# A nanobody against a DUF465 domain-containing protein

The surface covered by this nanobody is formed by two helical stretches of a DUF465 domain-containing protein from a Candidatus Manganitrophaceae bacterium. It mixes small and hydrophobic side chains with charged ones. Every complex described here is a predicted structure, and every effect on binding is judged by computation rather than measured.

Target sequence: MMTQDSNASTILREKNYRFRSLEASHLQLEETLEGFARRELLSPKEEIQKKTVQKEKLAAKDMMEEMLRRYQDTGEVNFK

Starting nanobody: QVQLQESGGGLVQPGGSLRLSCAASGLTSFVYDASWYRQAPGKERELVATTDPADSEKQYADSVKGRFTISRDNAKNTVSLQMNSLKPEDTAVYYCNLESVLYGPDENYWGQGTQVTVSS

A model of the two together, with the target as the first chain:
Amino acid sequence: MMTQDSNASTILREKNYRFRSLEASHLQLEETLEGFARRELLSPKEEIQKKTVQKEKLAAKDMMEEMLRRYQDTGEVNFK
Amino acid sequence: QVQLQESGGGLVQPGGSLRLSCAASGLTSFVYDASWYRQAPGKERELVATTDPADSEKQYADSVKGRFTISRDNAKNTVSLQMNSLKPEDTAVYYCNLESVLYGPDENYWGQGTQVTVSS
Repeated sequence: MMTQDSNASTILREKNYRFRSLEASHLQLEETLEGFARRELLSPKEEIQKKTVQKEKLAAKDMMEEMLRRYQDTGEVNFK
Repeated sequence: QVQLQESGGGLVQPGGSLRLSCAASGLTSFVYDASWYRQAPGKERELVATTDPADSEKQYADSVKGRFTISRDNAKNTVSLQMNSLKPEDTAVYYCNLESVLYGPDENYWGQGTQVTVSS
């Protein structure tokens, strides 16, 4: 049943600072990756930085998805 | 090694302005909540302002709202605090703080502080 679940991100965004902080992080990491994508050449250091940014973007997404699953399972909005 | 360096403090008359800056180096994560705290002699350290990694959602202590503005430049790894309409009550040591969104207290960093003195 996905109709109630499709509203979960809206509810968590409204009620949970941790979720909003993860969303802000994901947005910042996407913007950083777009910066790398606009460049034709990256230094070896910049290639490592890009990989770190990609890893952190995935981590933020995974944490948000876990919070959504926990909300869907329990109805709780005030968790870490 | 992570280092935070504050600058921009000093002596200023009531009603004046100062801009604090915090330069970060050696960061191992790319997403941090950024905050300014202050501590006056004999008082507990208090939160002044905070902003999120995208510099989009900001929070201020009631005592500074409308007078102080936090901002950050992620390309330069700097955080700033614009302080306008300064009052003697704003006299304190101001500290920059970065806390990793992903790793929390394990990646929580502080600067050494910069003195702000508001006096006639």

Residues are numbered sequentially along each chain, not by an antibody convention. Each candidate is made from, and compared with, the best design so far.

## CDR1 and the target surface around Glu56

The first mutation is F30G. The binder's Phe30 rests against the target's Gln49, Thr52 and Val53, and its backbone hydrogen-bonds to Glu56. The candidate ranks far worse and cannot be placed reliably on the target. Glycine removes the ring and loosens the backbone, probably costing both packing and loop shape.

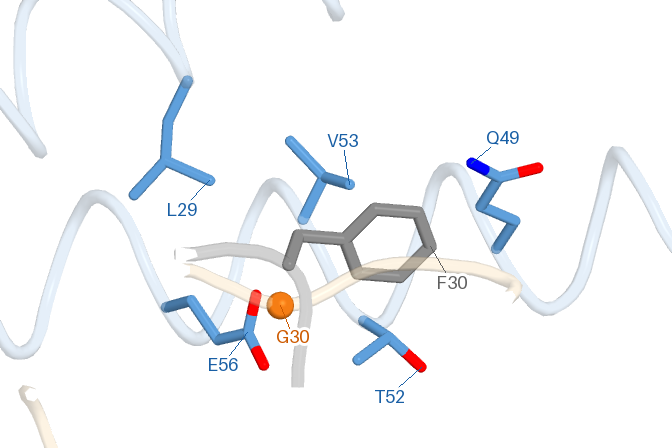
F30G near the target's Gln49, Thr52, Val53 and Glu56, with the old side chain gray, the new one orange and target residues blue. In every panel, a dashed line is a polar contact in that particular model; some don't hold up in repeat predictions, and the text doesn't count them.

The next candidate pairs F30K with Y103K, replacing the same ring and a CDR3 tyrosine that only grazes the target's Glu56. It is far inferior by the score, with no dependable docking arrangement. This pair alone cannot show which lysine is responsible.

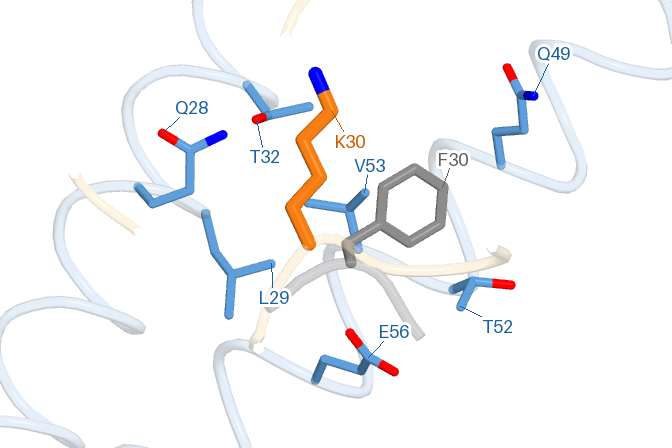
F30K, laid onto the earlier design's pose, beside the target's Gln49, Thr52, Val53 and Glu56.

S29T and Y103L together alter the binder's Ser29, which hydrogen-bonds to the target's Glu56, and the lightly touching Tyr103. They are predicted to impair binding greatly, and the complex becomes uncertain. Threonine keeps a hydroxyl and tyrosine had little contact to lose, so the contacts do not explain the result.

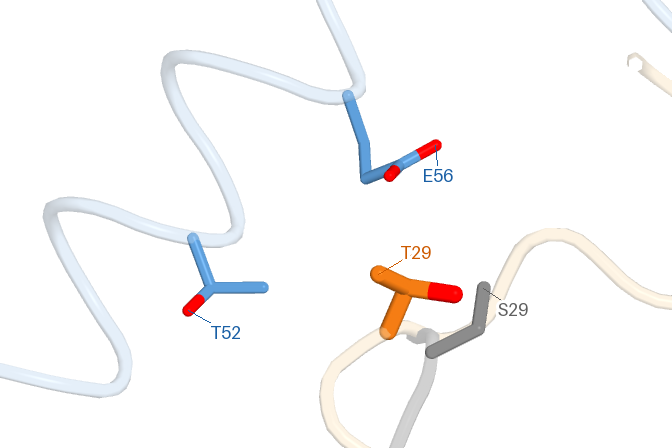
S29T with the target's Thr52 and Glu56.

F30K on its own again removes the ring from the target's Gln49, Thr52 and Val53. It ranks far worse and yields no trustworthy pose, so this mutation suffices for a loss like that of the double lysine candidate. A flexible, charged chain is probably a poor substitute for a flat nonpolar face.

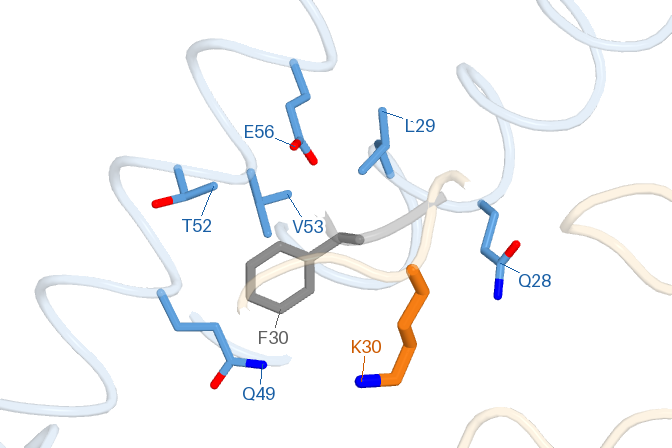
F30K among the target's Leu29, Gln49, Thr52, Val53 and Glu56.

T28E changes a binder threonine that just brushes the target's Thr52 and Glu56. The ranking is essentially unchanged. Glutamate makes the same marginal contacts, apparently too remote for its charge to matter, and is not kept.

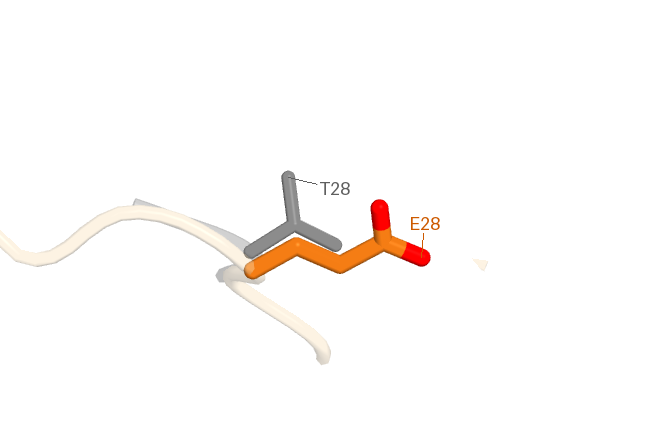
T28E, with no target residue close enough to be drawn.

F30I puts a branched aliphatic side chain where the ring meets the target's Gln49, Thr52 and Val53. The candidate is inferior by the score, and its placement is unresolved. Hydrophobicity alone seems insufficient here.

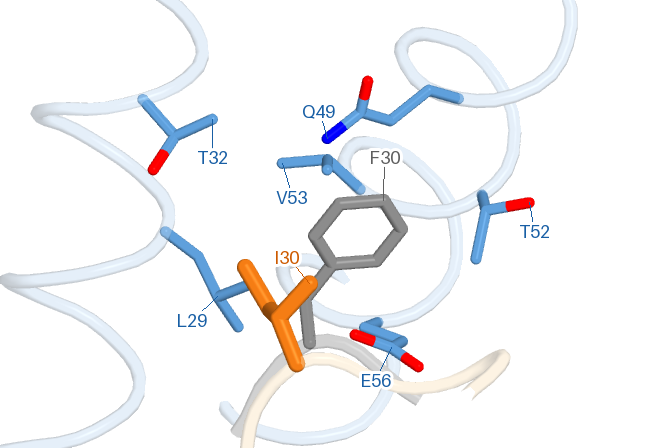
F30I near the target's Leu29, Gln49, Thr52 and Val53.

F30W offers the same patch a larger aromatic ring. This is predicted to impair binding. Tryptophan makes only a glancing contact with the target's Gln28, while the binder's Asp33, Asp52 and Pro53 lose contacts with the target's Ser21, Ala24 and Ser25, respectively. The larger ring probably does not fit and unsettles the neighbouring loop. The starting design remains the best so far.

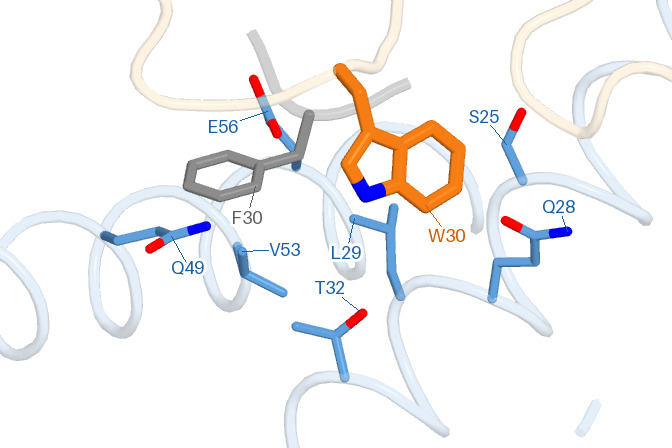
F30W with the target's Gln28, Leu29, Gln49 and Val53.

## CDR2 and the target helix around Ala24

P53K replaces the binder proline that lies against the target's Ala24, Ser25 and Gln28. It ranks worse, and no convincing complex emerges. A long, charged side chain may be hard to accommodate so close to the helix.

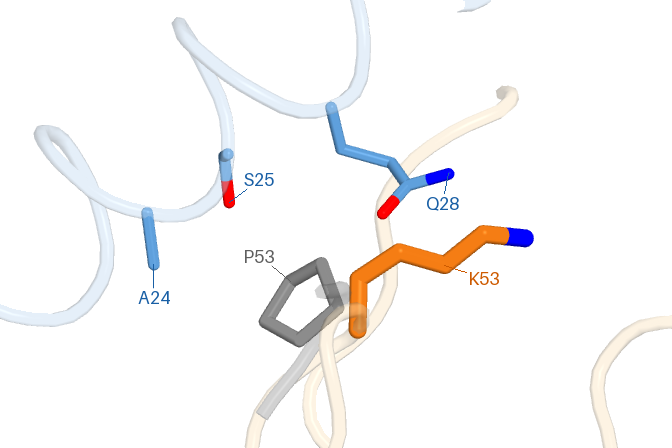
P53K facing the target's Ala24, Ser25 and Gln28.

A54R lengthens a binder alanine that touches only the target's Ala24. The mutation is predicted to improve binding and is carried forward. Arginine retains that contact, extends along the target's Leu27 and forms a salt bridge with Glu31. Its hydrocarbon stem and positive tip appear well matched to a nonpolar surface that ends in an acid.

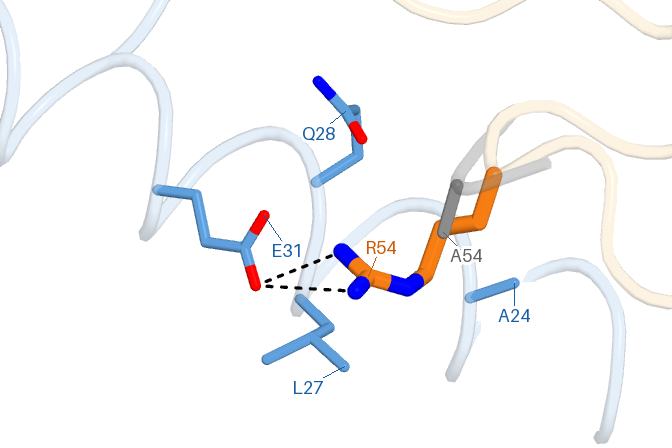
A54R with the target's Ala24, Leu27, Gln28 and Glu31.

D33Y is then combined with V101I. In the best design so far, the binder's Asp33 hydrogen-bonds to the target's Tyr17, and the Val101 backbone to Arg18. The pair ranks worse. Tyr33 packs against the target's Tyr17 and Ser21 and hydrogen-bonds to the latter, while Ile101 keeps the backbone bond and touches Leu22. The binder's Val31, however, loses contact with the target's Gln28. Added bulk may displace CDR1, although neither mutation can be singled out.

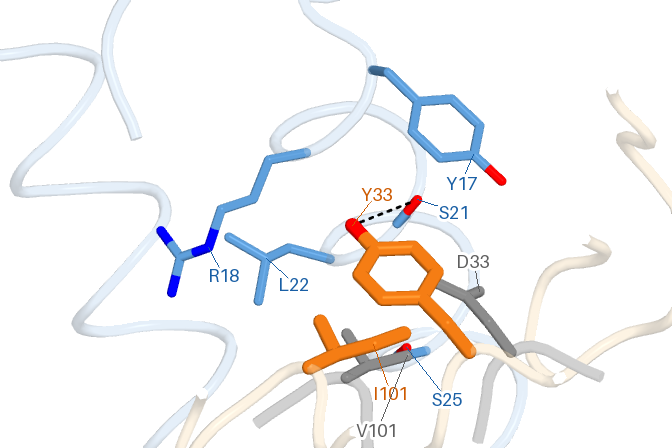
D33Y and V101I beside the target's Tyr17, Arg18, Ser21 and Leu22.

R54L with Y103W replaces the binder arginine that bridges to the target's Glu31, along with the tyrosine at the margin of Glu56. By the score, this candidate is inferior. Leu54 packs against the target's Ala24, Leu27 and Gln28 but cannot form a salt bridge, and Trp103 only skims Glu56, Ala59 and Met63. The lost charge pair is a plausible cause, though a contribution from tryptophan cannot be excluded.

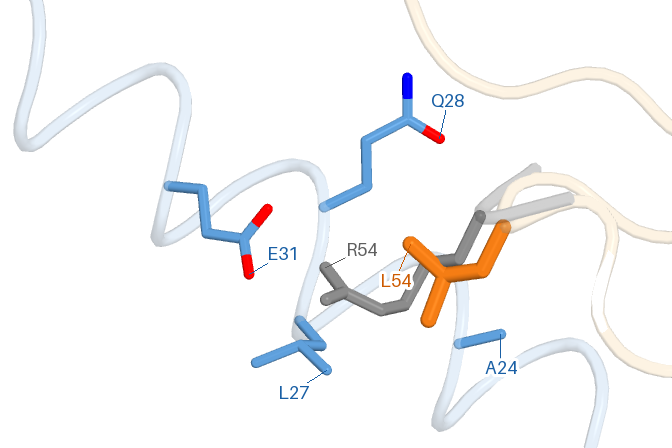
R54L with the target's Ala24, Leu27, Gln28 and Glu31.

E57D shortens a binder glutamate that leans on the target's Tyr17 and forms a salt bridge with Arg20. The candidate ranks better and becomes the best design so far. Aspartate preserves both interactions, and the binder's Asp33 now packs against Tyr17 too. The shorter acid may let this edge of the interface sit more closely.

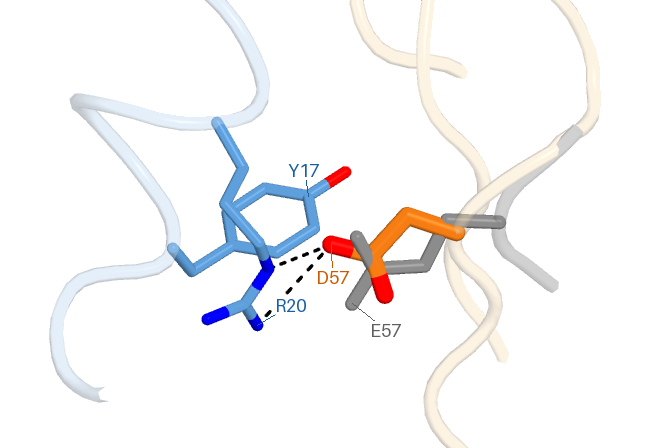
E57D beside the target's Tyr17 and Arg20.

## The three loops across both helical stretches

F30V places a small branched residue where the binder's phenylalanine covers the target's Gln49, Thr52 and Val53. A large impairment of binding is predicted. Valine keeps the backbone hydrogen bond to Glu56 but packs against the target's Leu29 instead, and the binder's Val101 gains a contact with Ser21. Neither seems to compensate for leaving the ring's patch uncovered.

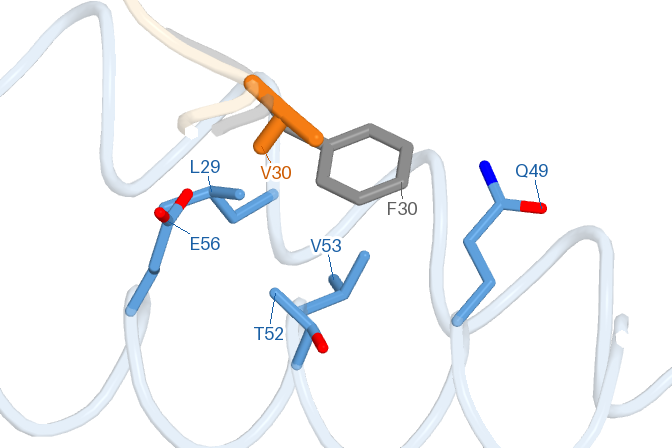
F30V among the target's Leu29, Gln49, Thr52, Val53 and Glu56.

P53V and L102I are introduced together. At this stage the binder's Pro53 touches the target's Ser25, while Leu102 lies across Glu56, Ala59, Ala60 and Met63. The candidate is superior by the score, and both mutations are retained. The binder's new Val53 reaches the target's Ala24, Ser25 and Gln28, and Ile102 keeps the contacts of leucine. Hydrogen bonds from the binder's Ser29 to Glu56 and from Asp33 to Tyr17 disappear. Closer nonpolar packing may outweigh these losses, but the gain cannot be assigned to either mutation alone.

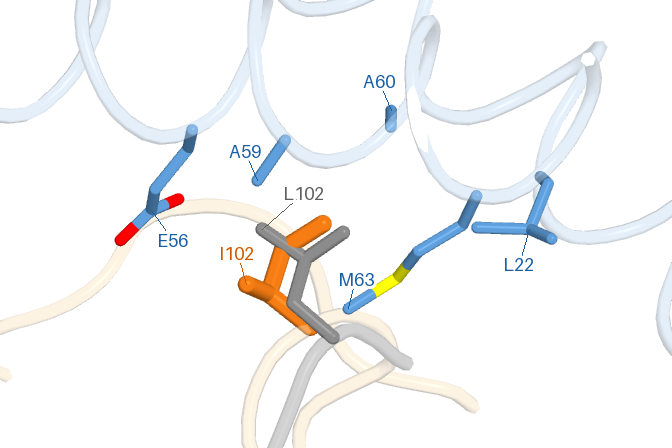
L102I against the target's Glu56, Ala59, Ala60 and Met63.

D33A removes the binder carboxylate that sits against the target's Tyr17 and hydrogen-bonds to Ser21. This ranks far worse. Alanine makes no stable contact, and the nanobody shifts: its Phe30 leaves the target's Gln49, Thr52 and Val53 for Ser25 and Leu29, and its Tyr32 gains a hydrogen bond to Arg18. The aspartate therefore seems to help hold the whole binder in register.

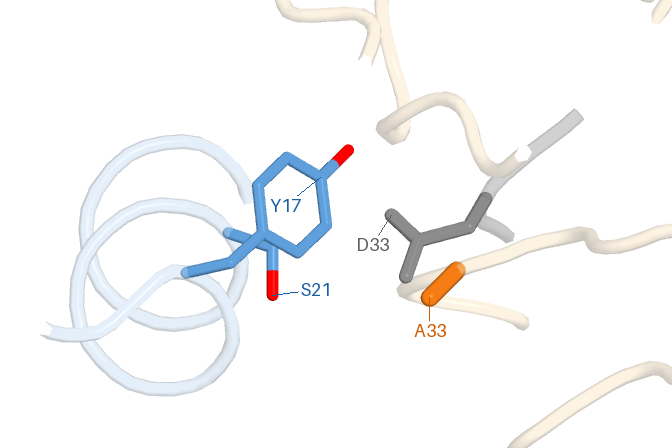
D33A near the target's Tyr17 and Ser21.

R54E reverses the charge of the binder arginine, which by now packs against the target's Ala24 and Leu27, hydrogen-bonds to Gln28 and pairs with Glu31. The mutation is predicted to impair binding. Glutamate retains only the Ala24 contact, and the binder's Asp52 loses its own contact with that residue. Repulsion from Glu31 is likely, consistent with a preference for positive charge here.

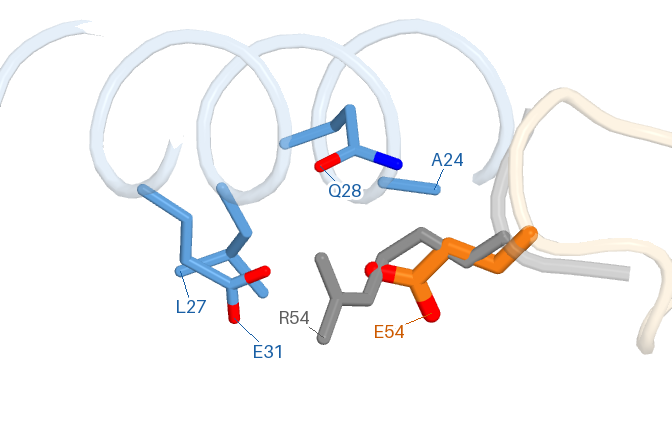
R54E with the target's Ala24, Leu27, Gln28 and Glu31.

D52N neutralizes the binder aspartate resting on the target's Ala24. It ranks about level with the best design so far and is not adopted. Asparagine only lightly touches the target's Tyr17 and Ala24, which suggests that this position's charge contributes little.

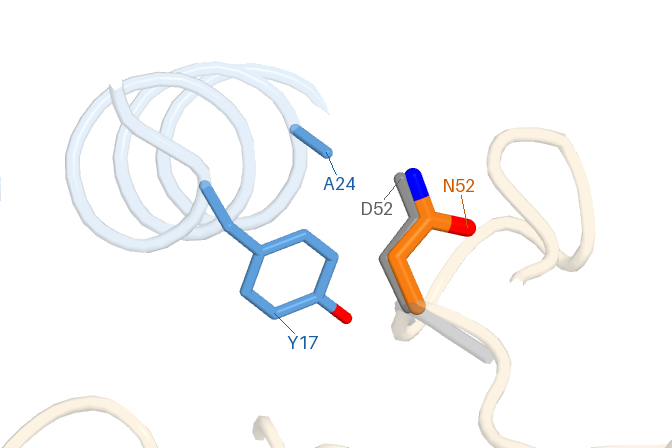
D52N near the target's Tyr17 and Ala24.

## What the target wants from a binder

The best design overall carries P53V, A54R, E57D and L102I. It ranks far better than the starting nanobody, and its interface is predicted with confidence.

Final nanobody: QVQLQESGGGLVQPGGSLRLSCAASGLTSFVYDASWYRQAPGKERELVATTDVRDSDKQYADSVKGRFTISRDNAKNTVSLQMNSLKPEDTAVYYCNLESVIYGPDENYWGQGTQVTVSS

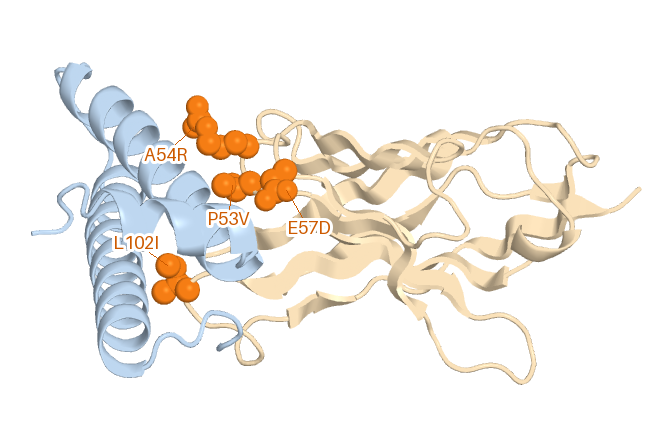
The whole final complex, with the target pale blue, the binder pale orange and side chains that differ from the start as orange spheres.

In CDR1, the predictions favor phenylalanine at binder position 30, covering the target's Gln49, Thr52 and Val53 while its backbone bonds to Glu56. They also favor aspartate at 33, against the target's Tyr17 and Ser21. Between them, the binder's Val31 covers the target's Ser25 and Leu29.

In CDR2, they favor a compact nonpolar residue at 53 and complementary charges on either side of the target's Ala24: arginine at binder position 54 for Glu31, and a short acid at 57 for Arg20. In CDR3, the favored design bonds its Val101 backbone to the target's Arg18 and lays a branched hydrophobic residue at 102 over Ala59, Ala60 and Met63. Support for valine at 53 and isoleucine at 102 applies to the pair.

Binder positions 28 and 52 tolerate the substitutions tried, without predicted gain. The predictions argue against smaller, bulkier, aliphatic or charged replacements for Phe30, and against alanine at 33, lysine at 53 and an acid at 54.